# Changing a helical minibinder against a tryptophan synthase subunit beta like protein

A phenylalanine on one of the target's helices sits amid a stretch of leucines and valines, with prolines and charged side chains on either flank. The target is a tryptophan synthase subunit beta like protein from Halomonas sp. BC04, and the sequence used may be just one domain. An 82-residue minibinder lays two helices across this surface. All structures and binding effects here are computed, not measured.

Target: MYIKRDESGQVVQVSREATDECKEFVPPCSPELQAFVSDDEDMESMALSKSDLAFVRVLEDVINVLMDKSVISFTDLPEPAQQKLMERQSLRQRLNSVGLMSESDDDSGVI

Starting binder: SNKDKKVVLEALKDELEMIIMTIKTILKILDRKEDSDDPDKKEIIRIAQIILKAIMIPAKRQLDLVKKALDNLELFKAFLNN

Predicted complex (target, then binder):
Amino acid sequence: MYIKRDESGQVVQVSREATDECKEFVPPCSPELQAFVSDDEDMESMALSKSDLAFVRVLEDVINVLMDKSVISFTDLPEPAQQKLMERQSLRQRLNSVGLMSESDDDSGVI
Amino acid sequence: SNKDKKVVLEALKDELEMIIMTIKTILKILDRKEDSDDPDKKEIIRIAQIILKAIMIPAKRQLDLVKKALDNLELFKAFLNN
């Protein structure tokens, strides 16, 4: 999704497509969009804003391991999932090339 | 606005449905490959099945919350159009 922020940094507009006003891409499963749809008067919106999205990252990591071991292939995935995975991998490769952090085979004890 | 909230919720719903379909697709493939002769693949398949079944729970819960939030917006809008 594409968003527009105001001067305070709050999301004020959203669009499914890039527009002249909505140029910043964020994933639909993101803290910014969870906050945008939150409403203190609606119990479902409050529960949604508190939801943990860690399972999305876990799924991506499992897919990568299974592909690395040739258990599944990229084309076994539904086409929408293929597109989302390519988008996320391009972003992760950019962050890794900067050298800030490596998370390819992390044990919980040491980084 | 409520229209912008609906657009975001519909996009989130579509992504969650895709995530759940992807988990189900992978589980089906893994079920067919349980008999692998490679012990490393066999162990990886077993672990992946456990993890994928576990993450299906929060994925379905969040999809249910999104559907309820969308239903609330539709009921409120229908009420105002009277």

Each mutant is made from and compared with the baseline, the best design so far.

## 1. L12M, M18L, I44T

This mutant is predicted to engage the target more strongly than the starting design. On the binder's first helix, M12 keeps target C29 and trades L48 for P28 and Q34, while L18 stays on target P80 and A81 but leaves K84. On the second helix, T44 rests against target K69 as isoleucine did. Binder E15 also gains a hydrogen bond to the backbone of target C29. The credit cannot be divided, and all three changes enter the baseline.

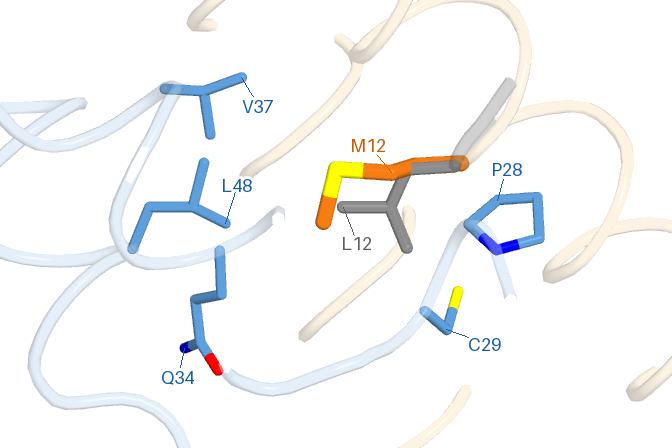
L12M near target P28, C29, Q34, V37 and L48, with the old side chain gray, the new one orange and target residues blue. Each close-up shows one of several predicted models, with close polar atoms joined by dashes; a bond that most other predictions lack is treated as absent in the text.

## 2. I29M, L52M, A59L

In the model, this mutant binds worse. Binder M29 still lies on target D76, and M52 adds target L59 to its contact with V62. The binder's alanine at 59 touched target F55, but leucine finds no steady partner, and binder L16 loses F55 too. Extra bulk may disturb the fit around that ring. The baseline stays.

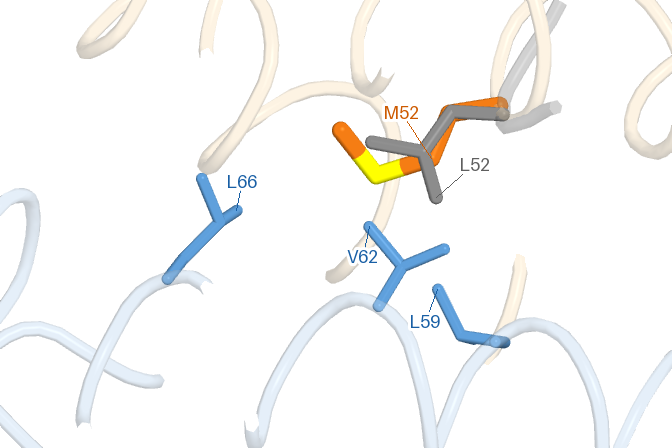
L52M beside target L59, V62 and L66.

## 3. A59Y, N72Y

Predicted affinity decreases. Binder Y59 keeps target F55 and reaches V56, hydrogen bonding to its backbone, while Y72 exchanges a hydrogen bond with target E44 for contacts with D42 and M43. Despite these additions, binder L16 again loses F55, which suggests that larger residues at binder position 59 unsettle nearby packing. Neither change is kept.

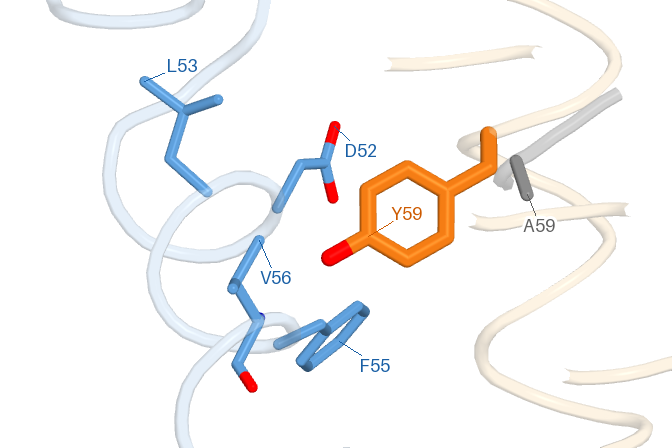
A59Y with target D52, L53, F55 and V56.

## 4. A11W, I29R, K33V

These changes render the binder less potent in the prediction. Binder W11 extends beyond target M1 and P28 to R16, P27 and L33, and R29 forms a salt bridge with target D76. Valine at binder position 33, however, cannot supply lysine's hydrogen bond to the backbone of target V71, and binder E15 loses its bond to C29. These losses may outweigh the gains, and the mutant is dropped.

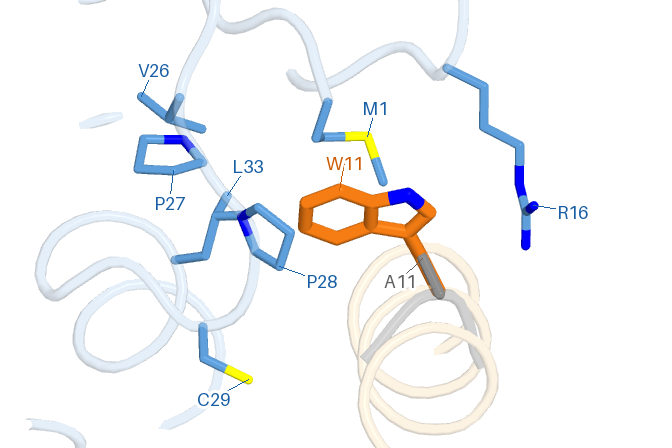
A11W among target M1, R16, P27, P28 and L33.

## 5. Q62L, L65K, N72R

The model estimates that these changes leave binding about the same. Binder L62 gives up glutamine's hydrogen bond to target S51 and its contact with L53, lying against D52 and F55. Binder K65 keeps target L48 and pairs with D52, while R72 loses the hydrogen bond to target E44 and only grazes S45. Gains and losses may cancel, and the baseline is unchanged.

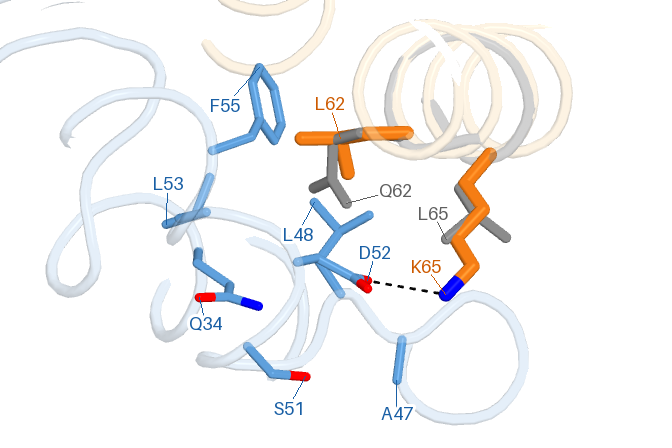
Q62L and L65K near target L48, S51, D52, L53 and F55.

## 6. I26R, I45F, K68Y

This mutant is predicted to engage the target far less strongly than the baseline. No reliable bound arrangement emerges, so its contacts are unknown. In the baseline, binder I26 sits against target I63 and L77, I45 lies on target V71, and K68 only brushes target E44. Forcing arginine's charge into a hydrophobic patch is a plausible cause, though either new aromatic ring could contribute. All three are discarded.

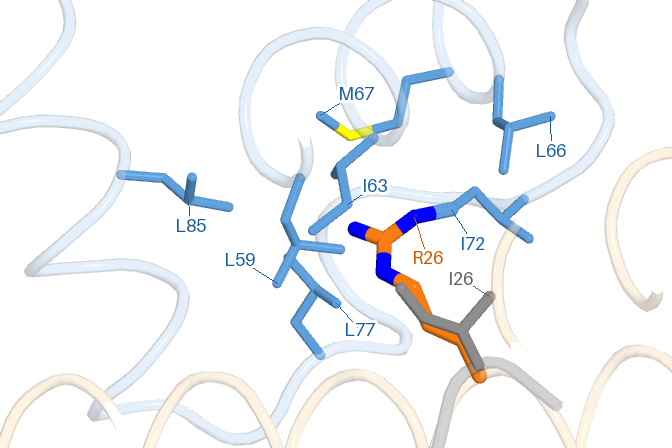
I26R with target L59, I63, L66, I72 and L77.

## 7. L9Q, I55P

The mutant is expected to bind worse. Binder Q9 retains leucine's contact with target V37. Binder I55 spanned target F55, V58 and L59, whereas proline reaches only F55. Proline also lacks the backbone NH that a helix needs, so it may distort the second helix as well as shrink the contact. The baseline stands.

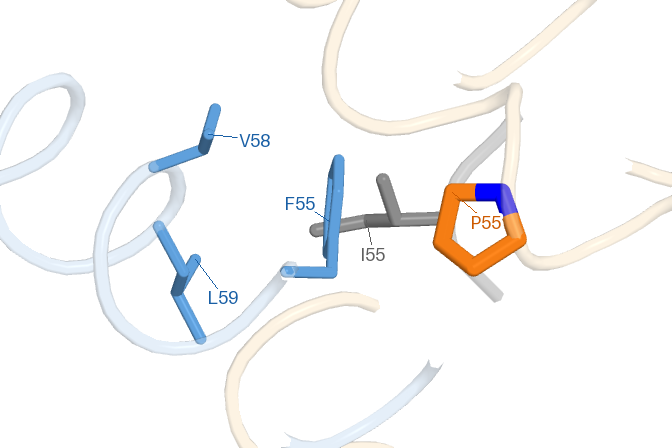
I55P facing target F55, V58 and L59.

## 8. E15V, L30Y

Computed affinity falls. Binder V15 still touches target P28 and C29, but glutamate's salt bridges to K84 and R88 are gone, along with its hydrogen bond to the C29 backbone. Binder Y30 meets target L66 as leucine did. Removing the carboxylate from beside two positive residues is the likelier cost. Neither change carries forward.

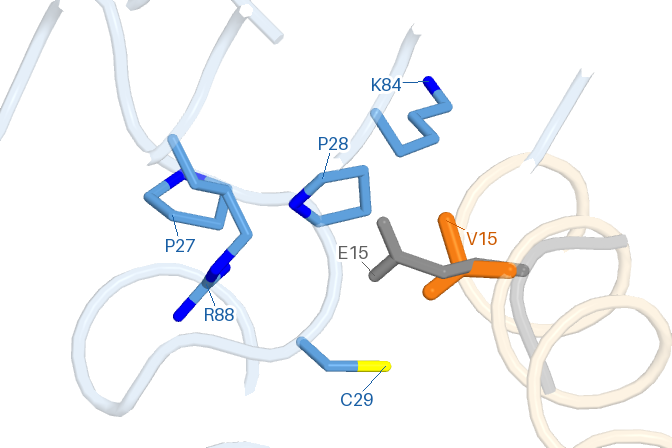
E15V near target P28, C29, K84 and R88.

## 9. D4E, I19L, Q62N

These changes make the binder less potent, as modelled. Binder E4 keeps target V14 and F36, while L19 holds target L59 but loses V56. Asparagine at binder position 62, one carbon shorter than glutamine, drops the hydrogen bond to target S51 and scarcely reaches D52 and F55. Looser packing on this central target helix may explain the result. The mutant is set aside.

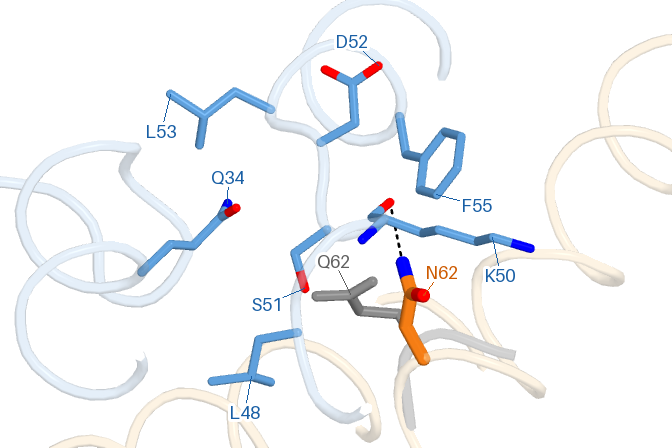
Q62N with target S51, D52, L53 and F55.

## 10. L18I, T25I

The model estimates that this pair boosts binding. Binder I18 keeps target P80 and A81 and adds K84, against which binder E15 now also packs. Binder I25 covers target P78 as threonine did, with an ethyl group in place of the hydroxyl. Both isoleucines plausibly suit the nonpolar proline rings, though neither is tested alone. Both join the baseline.

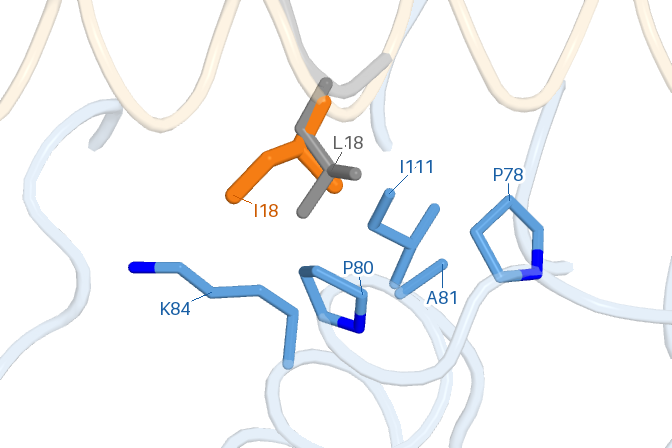
L18I beside target P78, P80, A81 and K84.

## 11. A11G, M12G, D40E

This mutant engages the target less strongly than the baseline in the prediction. Binder A11 rested on target M1 and P28, and M12 in this baseline reached P28, C29, L33, Q34 and V37. The glycines make only glancing contact and probably loosen the helix. Binder E40 preserves aspartate's salt bridge with target K69, but binder E15 loses its links to R88 and the C29 backbone. Nothing is kept.

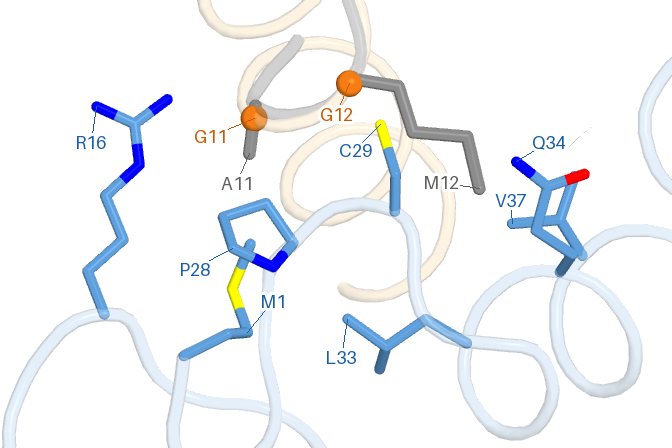
M12G and A11G near target M1, P28, C29, L33, Q34 and V37.

## 12. D14E, T22D

The mutant is predicted to bind about as well. Binder E14 forms a salt bridge with target R16, where the shorter aspartate had no steady contact in the baseline. Binder D22 gives up threonine's packing on target A81 and merely skirts it, L59, L77 and P78. Binder E15 loses its salt bridge to K84. The new charge pair may offset these losses, and the baseline remains.

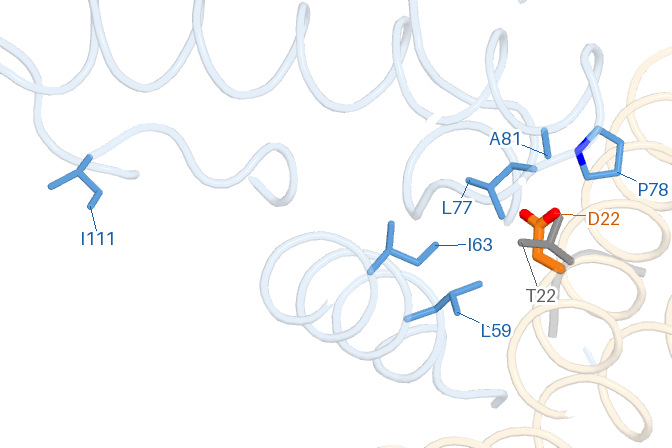
T22D among target L59, L77, P78 and A81.

## 13. I18Q, P58F

Predicted affinity drops sharply. Binder Q18 retains target P80 but loses A81 and K84, consistent with a preference for a hydrophobic side chain here. Binder F58 touches target F55 as proline did, yet replacing proline could reshape the second helix. Farther off, binder M12 loses target L33, Q34 and V37. Both changes are rejected.

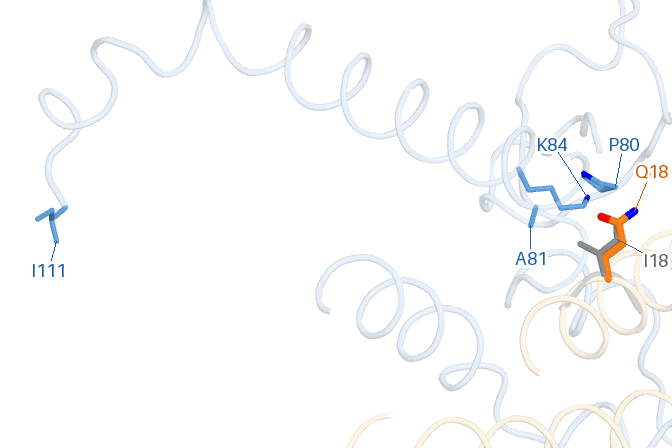
I18Q beside target P80, A81 and K84.

## 14. I23V, A69L

These changes leave the binder neither more nor less potent in the model. Binder V23 still reaches target L59. Binder L69 settles against target E44, S45 and L48, where alanine only grazed L48, while binder M12 loses target C29 and V37. The added contact at the edge of the site brings no net gain, so the baseline holds.

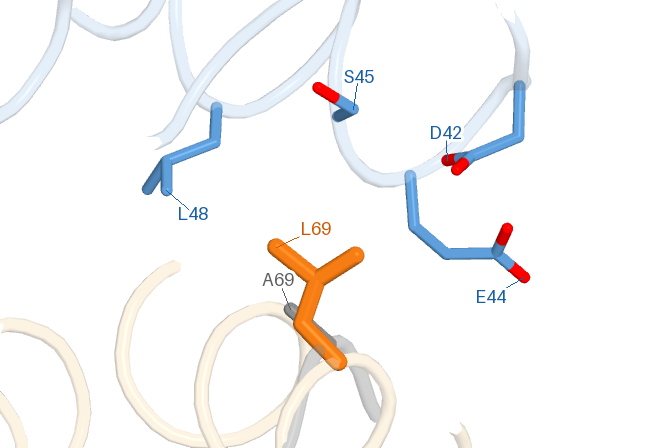
A69L with target E44, S45 and L48.

## 15. M12F, E15L, I29F

The model estimates that these changes diminish binding. Binder F12 trades target L33 and V37 for L48 and L53, and F29 adds target I72 to D76. Binder L15 preserves packing on target P28, C29 and K84 but forms neither the salt bridges nor the backbone hydrogen bond. As with E15V, nonpolar contact seems a poor substitute for glutamate. The mutant is dropped.

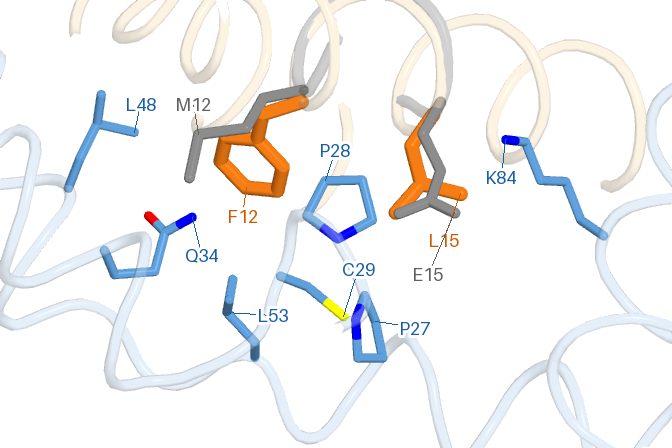
M12F and E15L near target P28, C29, Q34, L48, L53 and K84.

## 16. M12I, Q62L

This mutant is predicted to engage the target more strongly than the baseline. Binder I12 keeps only target P28 from methionine's broad footprint. Binder L62 stays on target F55 and gives up L53 and the hydrogen bond to S51. These shrinking contacts do not explain the gain. Leucine may suit the aromatic ring, but Q62L was also part of mutant 5, which made no predicted difference. Both changes enter the baseline.

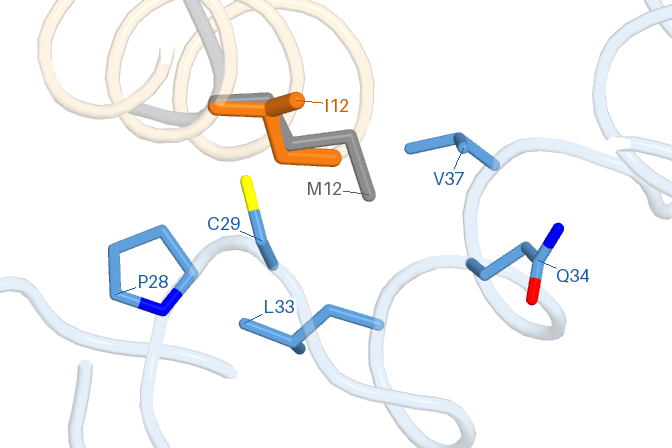
M12I with target P28, C29, L33, Q34 and V37.

## 17. D4N, L16H

The mutant binds far worse in the prediction. Binder N4 loses aspartate's charge but still meets target V14 and F36. Binder L16 bridged target C29 and F55, whereas histidine touches only F55, and neighboring E15 loses its hydrogen bond to C29. A polar ring may fit this spot badly, though D4N could share the blame. The baseline stays.

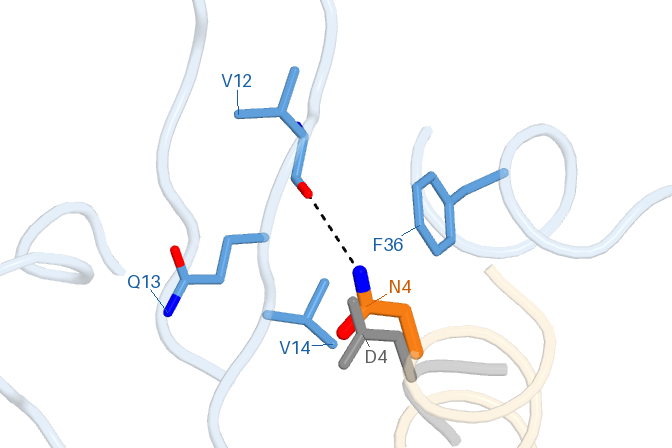
D4N beside target V12, Q13, V14 and F36.

## 18. D4E, P58V, A69M

Computed affinity decreases steeply. Binder E4 keeps target V14 and F36, V58 adds target D52 and V56 to F55, and M69 reaches target M43, M46 and L48. Meanwhile binder L16 loses F55, I51 loses V62 and E15 loses its C29 hydrogen bond. As with P58F, removing the proline may alter how the second helix sits, though that change is not isolated. None is kept.

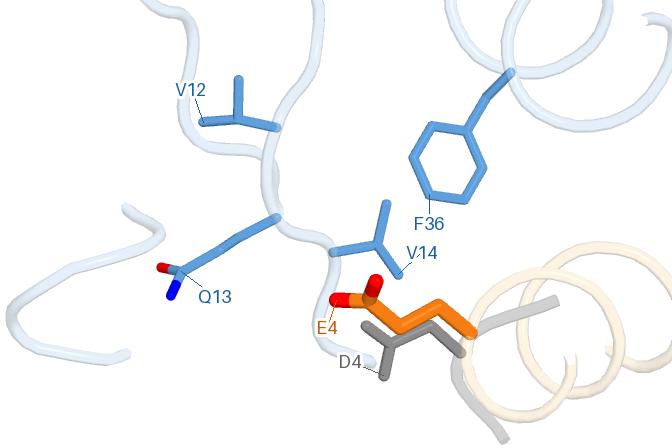
D4E near target V12, Q13, V14 and F36.

## The resulting design

The best design is mutant 16, which differs from the start by L12I, M18I, T25I, I44T and Q62L. It is predicted to bind far better than the starting binder, and its interface is modelled with confidence.

Final binder: SNKDKKVVLEAIKDELEIIIMTIKIILKILDRKEDSDDPDKKETIRIAQIILKAIMIPAKRLLDLVKKALDNLELFKAFLNN

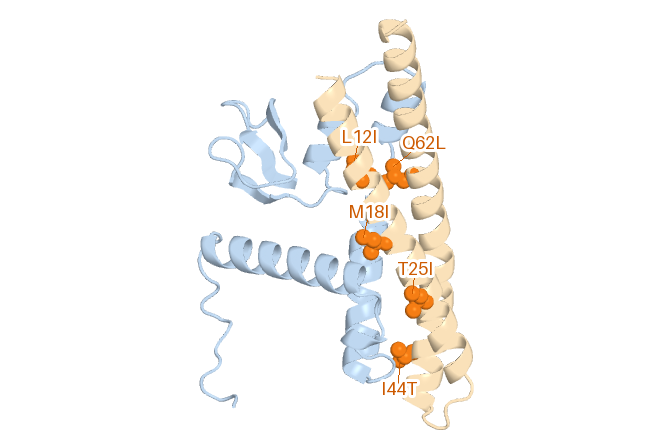
The final complex, with the target pale blue, the binder pale orange and side chains that differ from the start as orange spheres.

## What this target wants

The predictions favor a continuous hydrophobic face with medium-sized aliphatic side chains. Binder L16, I55, P58, A59 and L62 gather around target F55, while I19, I23, I26 and L52 cover target V56, L59, V62, I63 and L77. Isoleucines at binder positions 12, 18 and 25 suit the target's prolines P28, P80 and P78.

The main polar anchor appears to be binder E15, which links target K84, R88 and the C29 backbone. The favored design also keeps binder K33 bonded to the backbone of target V71, with D40 and T44 against target K69.

Since changes always come in groups, single-position advice is inference. The predictions argue against polar or charged residues at binder positions 16, 18 and 26, nonpolar ones at 15, extra bulk at 59, glycines at 11 and 12, and proline at 55. They also favor leaving binder P58 and D4 alone and keeping alanine at 11 and isoleucine at 29. Extra contacts from larger side chains are no guarantee of stronger predicted binding.